# Changes to a minibinder against acyl-coenzyme A thioesterase THEM4

The target was a bacterial acyl-coenzyme A thioesterase, THEM4.

Target sequence: MNEMLMDLERQEEVNLHRNCFACGSNNGIGLGLKFYKKEGGTVFGNFYADPKYEGYSGVIHGGIIATLLDSVMTHCLLMENIPAFTGRLLIKYSAPIRTGRIVRLEARIVGESRRVFTLEGKAFVEGKKVASAKARYMRPGPHHIPLDSQSVIPV

Starting binder sequence: QTLFEVFMEQFGGLPISLLKEFRSALLKADEEEFDAVLAEFAGKVPPKLRQKLVNFGTNLYEIYGKKAIKALLEMLEEEDGSSDSKKKKKKKQ

This is the structural model for those sequences.
């Protein structure tokens, strides 16, 4: 059934990520996230903590939380038309996230150099911070070889 | 195309009783309660609609504000109240 709303529903602006697990509109098994930009450059979105994403019973899997934070931070760069890939991601889990809740995600760019961007991400449930992330993203380049990624990730 | 029309195309197939429950809860909620109301309603819809509903509610509240929510809720009441169609046929001008 073709409806008059097809163009409004397609969200055609995000071609790099159409099948993305976190936010791709074409990914039938993805998380279905949408993100928006605030004044000041903060990016945000909301996630429904569906039981199908549990780790332990009633609690969202830590890997899903990592995906949420990586995605909201990546969108800070995508909305500035900066293609980049995750170089390092450090997650702090402050409290378990129970299923059936809305997880608010926020992120911002906190530093940048020629090819490296430093980002922060936060996750909230009912106004309380439940997880946070610090990350470094790298702009791809023809001579950018990730040999330096053999370094031990700082802990 | 109007916000109401977009809502009805995505969620219009939900039971009318559920839509009335959602409307009533949102009319009573303040800013601090909005997420909890949205989460409760998302738990009652089919799984494939849950994240879509949360995305729609986020866009509605965070981008358009309370005015957009109020307008949508009034249009949902208009759909539920088929008796109001008789008032609209009365000439007042």

All structures and outcomes described here were predicted by computer, and none was measured in the laboratory.

## Asn59Lys and Leu76Val

With Asn59Lys and Leu76Val, the binder was predicted to grip the target better than the starting design. Position 59, on the binder's fourth helix, lay against target Tyr36 both before and after. Lysine's long aliphatic stem may have suited that ring better than a short amide, although Leu76Val, away from the interface, could also have contributed. Binder Asp35 and Ile63 gained contacts with target Ile102 and Phe44, respectively, while Ala39 left target Arg101 and Val54 left target Tyr48. This variant became the incumbent, the design on which subsequent changes were made.

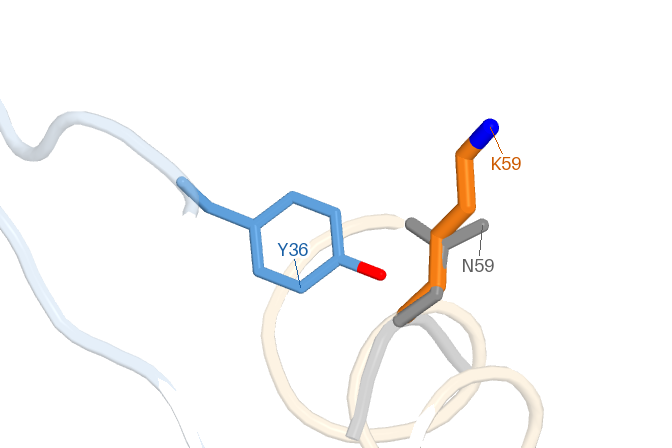
Asn59Lys beside target Tyr36, with the old side chain in gray, the new one in orange and target residues in blue. In every panel, a dashed line is a polar contact in that particular model; the text goes by what most predictions agree on, which may be fewer bonds.

## Ala42Glu, Arg50Gln, Gln51Glu and Lys59Leu

Ala42Glu, Arg50Gln, Gln51Glu and Lys59Leu gave what was predicted to be a far worse binder, with no reliable docking arrangement. In the incumbent, Ala42 and Arg50 rested on target Tyr48, and Arg50 formed a salt bridge with target Asp50. Gln51 lay against target Gly32 and Phe47 and hydrogen-bonded to the backbone of Asn46 and Tyr48. Glutamine cannot form a salt bridge, and glutamate lacks the amide's hydrogen-bond donor, so both sites plausibly suffered. The effect of leucine beside target Tyr36 could not be separated.

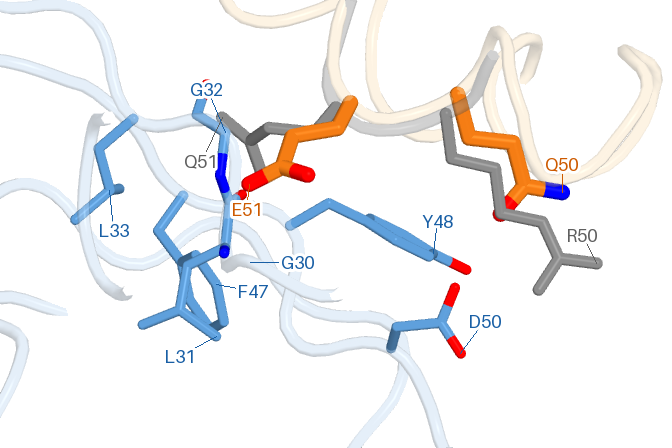
Gln51Glu and Arg50Gln laid onto the earlier pose, near target Gly32, Phe47, Tyr48 and Asp50.

## Arg50Lys, Val54Leu, Asn55Trp and Glu62Lys

The predicted grip of the variant carrying Arg50Lys, Val54Leu, Asn55Trp and Glu62Lys loosened sharply, and its placement became uncertain. All four positions lay on the fourth helix. Val54 had fitted against target Asn46 and Ile102, and Asn55 had hydrogen-bonded to the backbone of target Gly32 while contacting Lys34. Larger side chains may have crowded these sites. Lysine at 62 also put a positive charge where glutamate had paired with target Arg104.

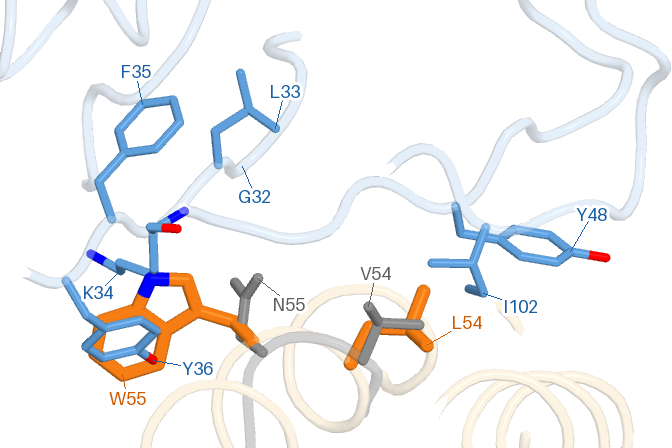
Asn55Trp and Val54Leu laid onto the earlier pose, near target Gly32, Lys34, Tyr36, Tyr48 and Ile102.

## Ala42Glu and Arg50Lys

With Ala42Glu and Arg50Lys, modelled binding deteriorated greatly against the incumbent. Glu42, on the third helix, lost alanine's contact with target Tyr48. Lys50 still touched that ring but made no salt bridge with target Asp50, so retaining the charge did not preserve the interaction. The binder shifted, with Ala39 leaving target Ile102 and Thr58 meeting Phe44. Either change could have been responsible.

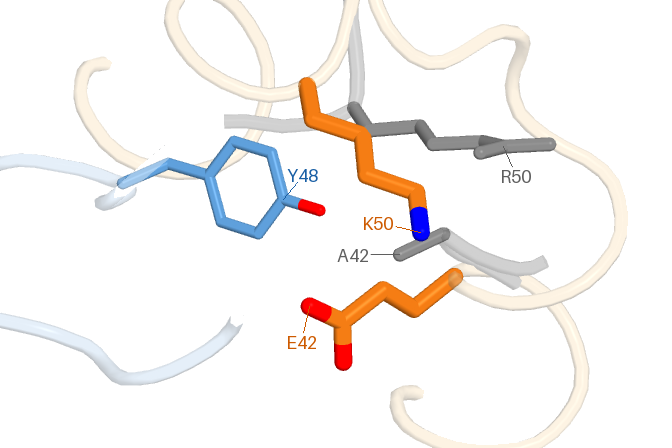
Arg50Lys and Ala42Glu beside target Tyr48, with the old binder laid onto the new pose.

## Phe4Ala, Asp35Ala and Ile63Val

Predicted binding with Phe4Ala, Asp35Ala and Ile63Val improved. Ala35, on the third helix, kept aspartate's contact with target Ile102, and a methyl group was arguably a better neighbour for that hydrophobic residue than a carboxylate. Val63 stayed on target Tyr36 but no longer reached Phe44, while binder Leu38 gained a contact with target Asn46. Position 4 had no persistent contact in either form. All three changes passed together into the new incumbent.

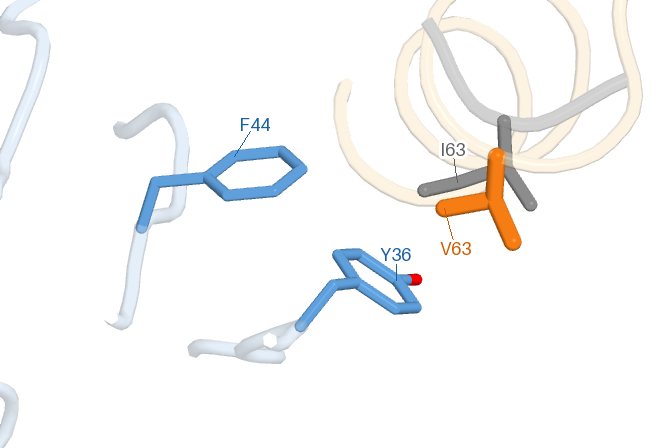
Ile63Val beside target Tyr36 and Phe44.

## Gln1Arg, Ile16Phe, Gly43Ala and Tyr64Lys

With Gln1Arg, Ile16Phe, Gly43Ala and Tyr64Lys, the binder was expected to grip the target better. The contacts offered little explanation: Arg1 newly grazed target Met6, position 43 brushed target Tyr48 as before, and positions 16 and 64 remained off the interface. Alanine favours helices more than glycine does and may have steadied the third helix, but this was not tested alone. The variant became the incumbent.

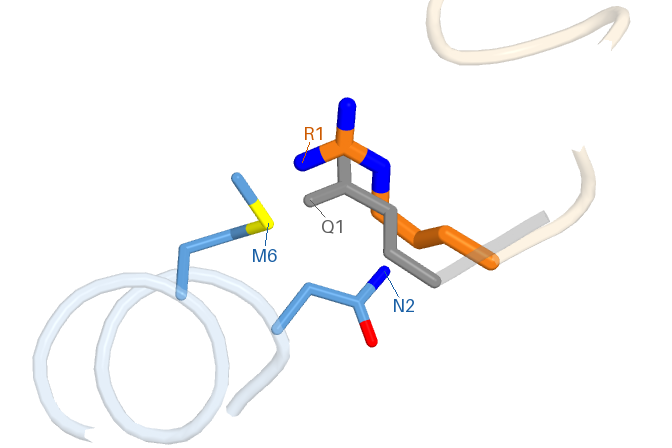
Gln1Arg near target Asn2 and Met6, with the old binder laid onto the new pose.

## Leu38Val, Ala42Phe, Gln51Arg and Lys59Arg

The combination of Leu38Val, Ala42Phe, Gln51Arg and Lys59Arg was modelled as a much poorer binder and could not be placed with confidence. Valine shortened a side chain that had reached target Asn46 and Ile102, while phenylalanine added bulk beside target Tyr48. Arginine at 51 was probably ill suited to the backbone site that glutamine had occupied. Arginine at 59 conserved the charge next to target Tyr36, and its contribution was unresolved.

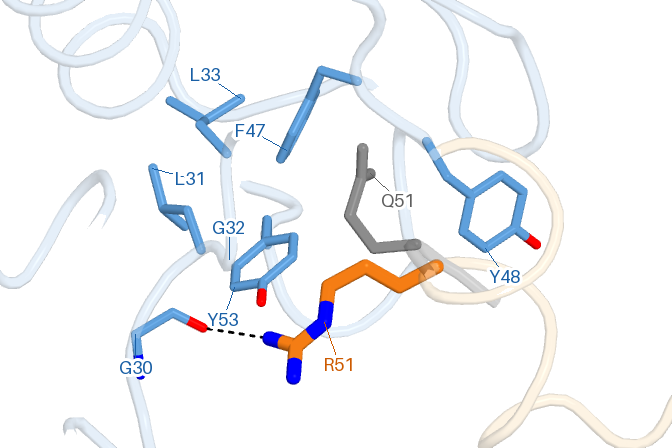
Gln51Arg near target Leu31, Gly32, Phe47 and Tyr48.

## Arg1Glu, Phe34Trp, Ala35Gln and Ala39Pro

With Arg1Glu, Phe34Trp, Ala35Gln and Ala39Pro, the computed grip loosened considerably. Gln35 and Pro39 both still met target Ile102, and Trp34 lightly touched it as well as Asn46. However, the unchanged binder Leu38 lost both of those target residues. Proline lacks the backbone hydrogen-bond donor that a helix uses, so it may have distorted this segment. Glu1 also lost the glancing contact with target Met6, while binder Val54 regained target Tyr48.

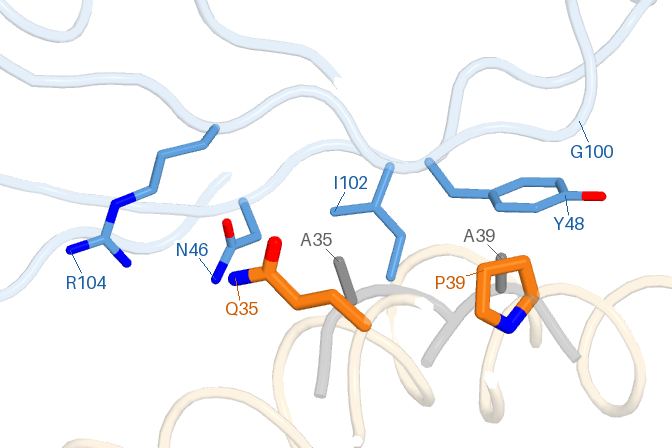
Ala39Pro and Ala35Gln near target Asn46, Tyr48, Gly100, Ile102 and Arg104.

## Leu38Val, Ala39Thr, Ala42Asn and Glu62Lys

Leu38Val, Ala39Thr, Ala42Asn and Glu62Lys caused a large fall in predicted binding relative to the incumbent. Val38 kept target Ile102 but lost Asn46. Thr39 and Asn42 only skimmed the surface around target Ile102 and Tyr48, where the alanines had sat closely. Lys62 lay against target Tyr36 and Phe44, without glutamate's hydrogen bond to Asn46 or salt bridge to Arg104. The binder moved, and Arg50 exchanged its pairing with target Asp50 for a hydrogen bond to Tyr48, suggesting that local changes could disrupt distant contacts.

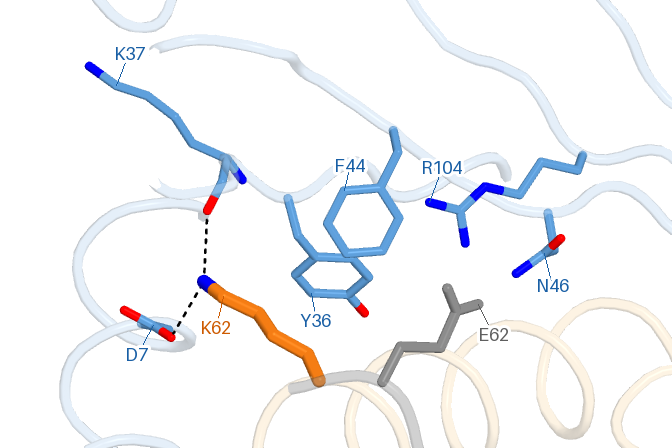
Glu62Lys near target Tyr36, Phe44, Asn46 and Arg104.

## Gln10Val, Lys88Phe and Lys92Ala

Predicted binding with Gln10Val, Lys88Phe and Lys92Ala held at about the same level. These positions, in the binder's first helix, sixth helix and terminal loop, made no lasting contact with the target before or after, which probably explained the tolerance. The changes were not carried forward.

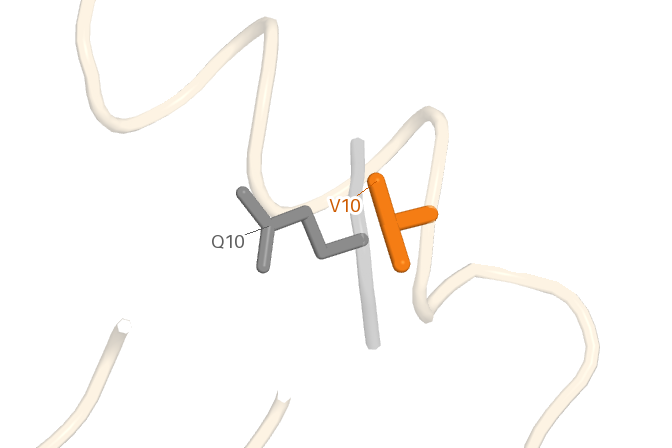
Gln10Val, with no target residue close enough to be drawn.

## Arg1Gln, Leu14Asp, Ile69Val and Asp84Ser

With Arg1Gln, Leu14Asp, Ile69Val and Asp84Ser, the binder was predicted to grip the target worse. Only position 1 had touched the target, and its faint contact with Met6 disappeared. Yet binder Ala35 also lost target Ile102 and Leu38 lost Asn46, although Val54 gained Tyr48. Altering the hydrophobic residues at 14 and 69 may have disturbed the binder's own packing, but the contacts did not establish a cause.

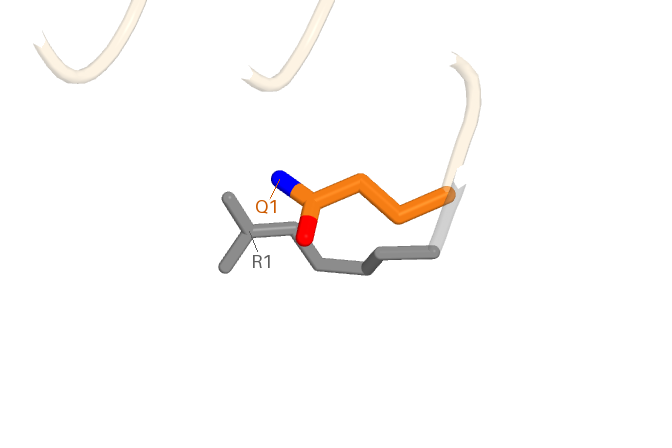
Arg1Gln with the old binder laid onto the new pose and no target residue close enough to be drawn.

## Gln51Phe and Val54Ser

Gln51Phe and Val54Ser yielded a far weaker binder in the prediction, without a dependable position on the target. A phenyl ring could not reproduce glutamine's hydrogen bonds to the backbone of target Asn46 and Tyr48. Serine, a turn further along the helix, offered less nonpolar surface to target Ile102 than valine had. Both losses were plausible causes.

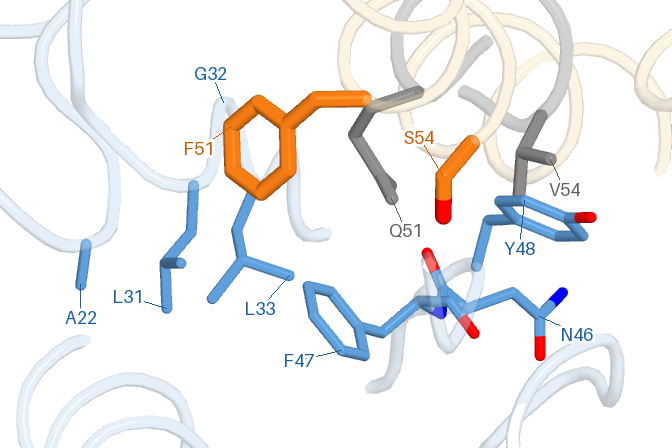
Gln51Phe and Val54Ser laid onto the earlier pose, near target Gly32, Asn46, Phe47 and Tyr48.

## Leu38Phe and Glu62Asp

The modelled grip of the Leu38Phe and Glu62Asp variant loosened markedly. Phe38 only grazed target Ile102 and no longer met Asn46, suggesting that a rigid ring fitted less well than leucine. Asp62 retained target Phe44 and the salt bridge with Arg104, but the shorter acid lost the hydrogen bond to Asn46. Both changes thus withdrew from the same target residue, and a renewed contact between binder Val54 and target Tyr48 did not compensate.

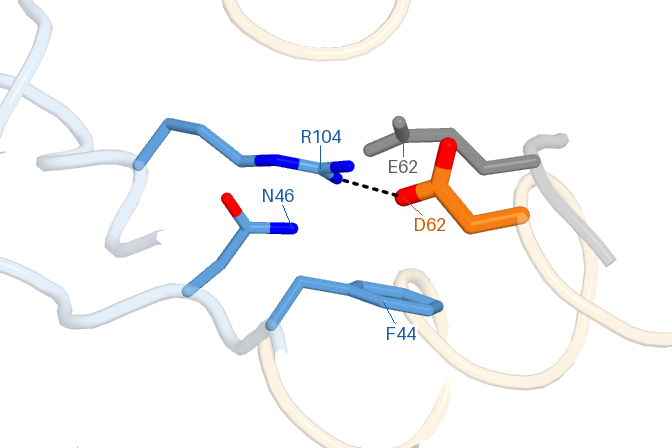
Glu62Asp beside target Phe44, Asn46 and Arg104.

## Arg1Tyr, Val54Ile, Thr58Asp and Glu62Phe

With Arg1Tyr, Val54Ile, Thr58Asp and Glu62Phe, computed binding fell far below that of the incumbent. Ile54 preserved valine's contacts, and Asp58 kept threonine's contact with target Tyr36 and hydrogen bond to Asn46 while adding a bond to the Asn46 backbone. Phe62 stayed on target Phe44 but surrendered the polar links to Asn46 and Arg104, and Tyr1 lost target Met6. Those losses, or the cost of burying a charge at 58, may have outweighed the added bond.

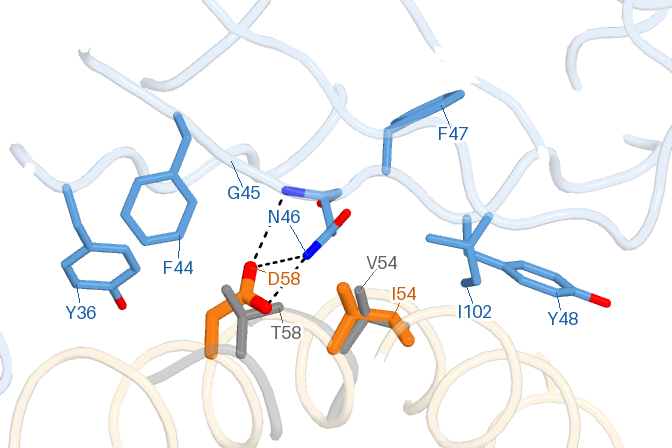
Thr58Asp and Val54Ile near target Tyr36, Phe44, Asn46 and Ile102.

## Ala39Gly, Gln51Leu, Lys59Arg and Glu62Ala

Predicted binding with Ala39Gly, Gln51Leu, Lys59Arg and Glu62Ala worsened severely, and no credible docked arrangement emerged. Leucine approximated glutamine's size but could not hydrogen-bond to the target backbone. Alanine at 62 could not pair with target Arg104, and glycine at 39 removed the methyl group facing target Ile102. These combined losses probably obscured any effect of arginine beside target Tyr36.

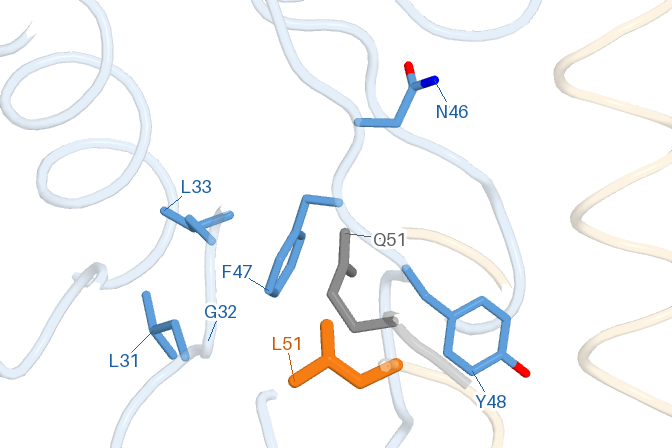
Gln51Leu near target Gly32, Asn46, Phe47 and Tyr48.

## Ala35Lys, Arg50Lys, Gln51Asn and Lys59Arg

With Ala35Lys, Arg50Lys, Gln51Asn and Lys59Arg, the binder was expected to grip the target far worse. Lys35 kept target Ile102 but brought a like charge close to Arg104, and Lys50 again failed to pair with target Asp50. The shorter Asn51 bonded to the backbone of target Leu31 and lost all of glutamine's contacts. Arg59 stayed on target Tyr36 and added salt bridges with Asp7 and Glu9, but these did not rescue the variant.

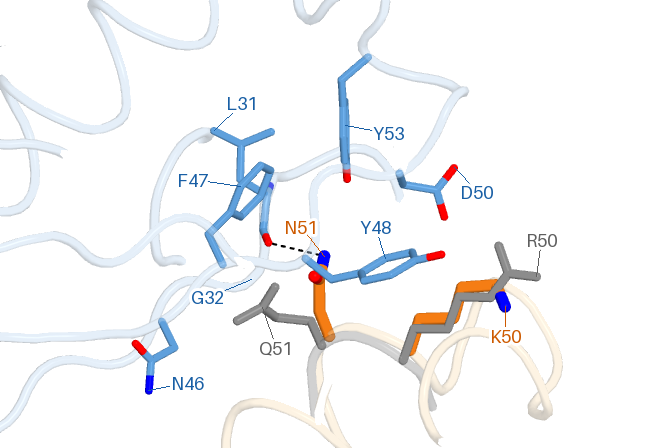
Gln51Asn and Arg50Lys near target Leu31, Asn46, Tyr48 and Asp50.

## The final design and the preferences of the target

The best design was the incumbent established by Gln1Arg, Ile16Phe, Gly43Ala and Tyr64Lys, which also carried Asn59Lys, Leu76Val, Phe4Ala, Asp35Ala and Ile63Val. It was predicted to bind far better than the starting design, through a confidently modelled interface.

Final binder sequence: RTLAEVFMEQFGGLPFSLLKEFRSALLKADEEEFAAVLAEFAAKVPPKLRQKLVNFGTKLYEVKGKKAIKALLEMVEEEDGSSDSKKKKKKKQ

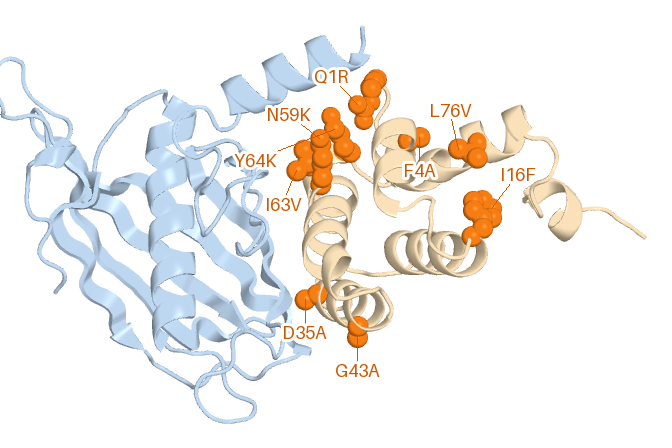
The final complex, with the target in pale blue, the binder in pale orange and side chains that differ from the start as orange spheres.

Because changes always came in groups, preferences at single positions remained inferences. On the binder's fourth helix, the predictions favoured polar side chains of the appropriate reach: arginine at 50 for target Asp50, glutamine at 51 for the backbone of Asn46 and Tyr48, asparagine at 55 for the Gly32 backbone, threonine at 58 for Asn46, and glutamate at 62 for Asn46 and Arg104. Valine at 54 covered target Asn46 and Ile102, while Lys59 and Val63 rested on target Tyr36. On the third helix, they favoured alanines at 35, 39 and 42 and leucine at 38, a compact nonpolar face against target Ile102, Asn46 and Tyr48.

The predicted gains came from changes at the margins of this interface or outside it, although such changes were not always harmless. The predictions argued against bulk, charge or proline on the third helix's contact face, positive charge near target Arg104, and any tested replacement of Gln51. Even the conservative Arg50Lys, Gln51Asn and Glu62Asp each forfeited a polar interaction, suggesting that this target selected for side-chain length and geometry as well as charge.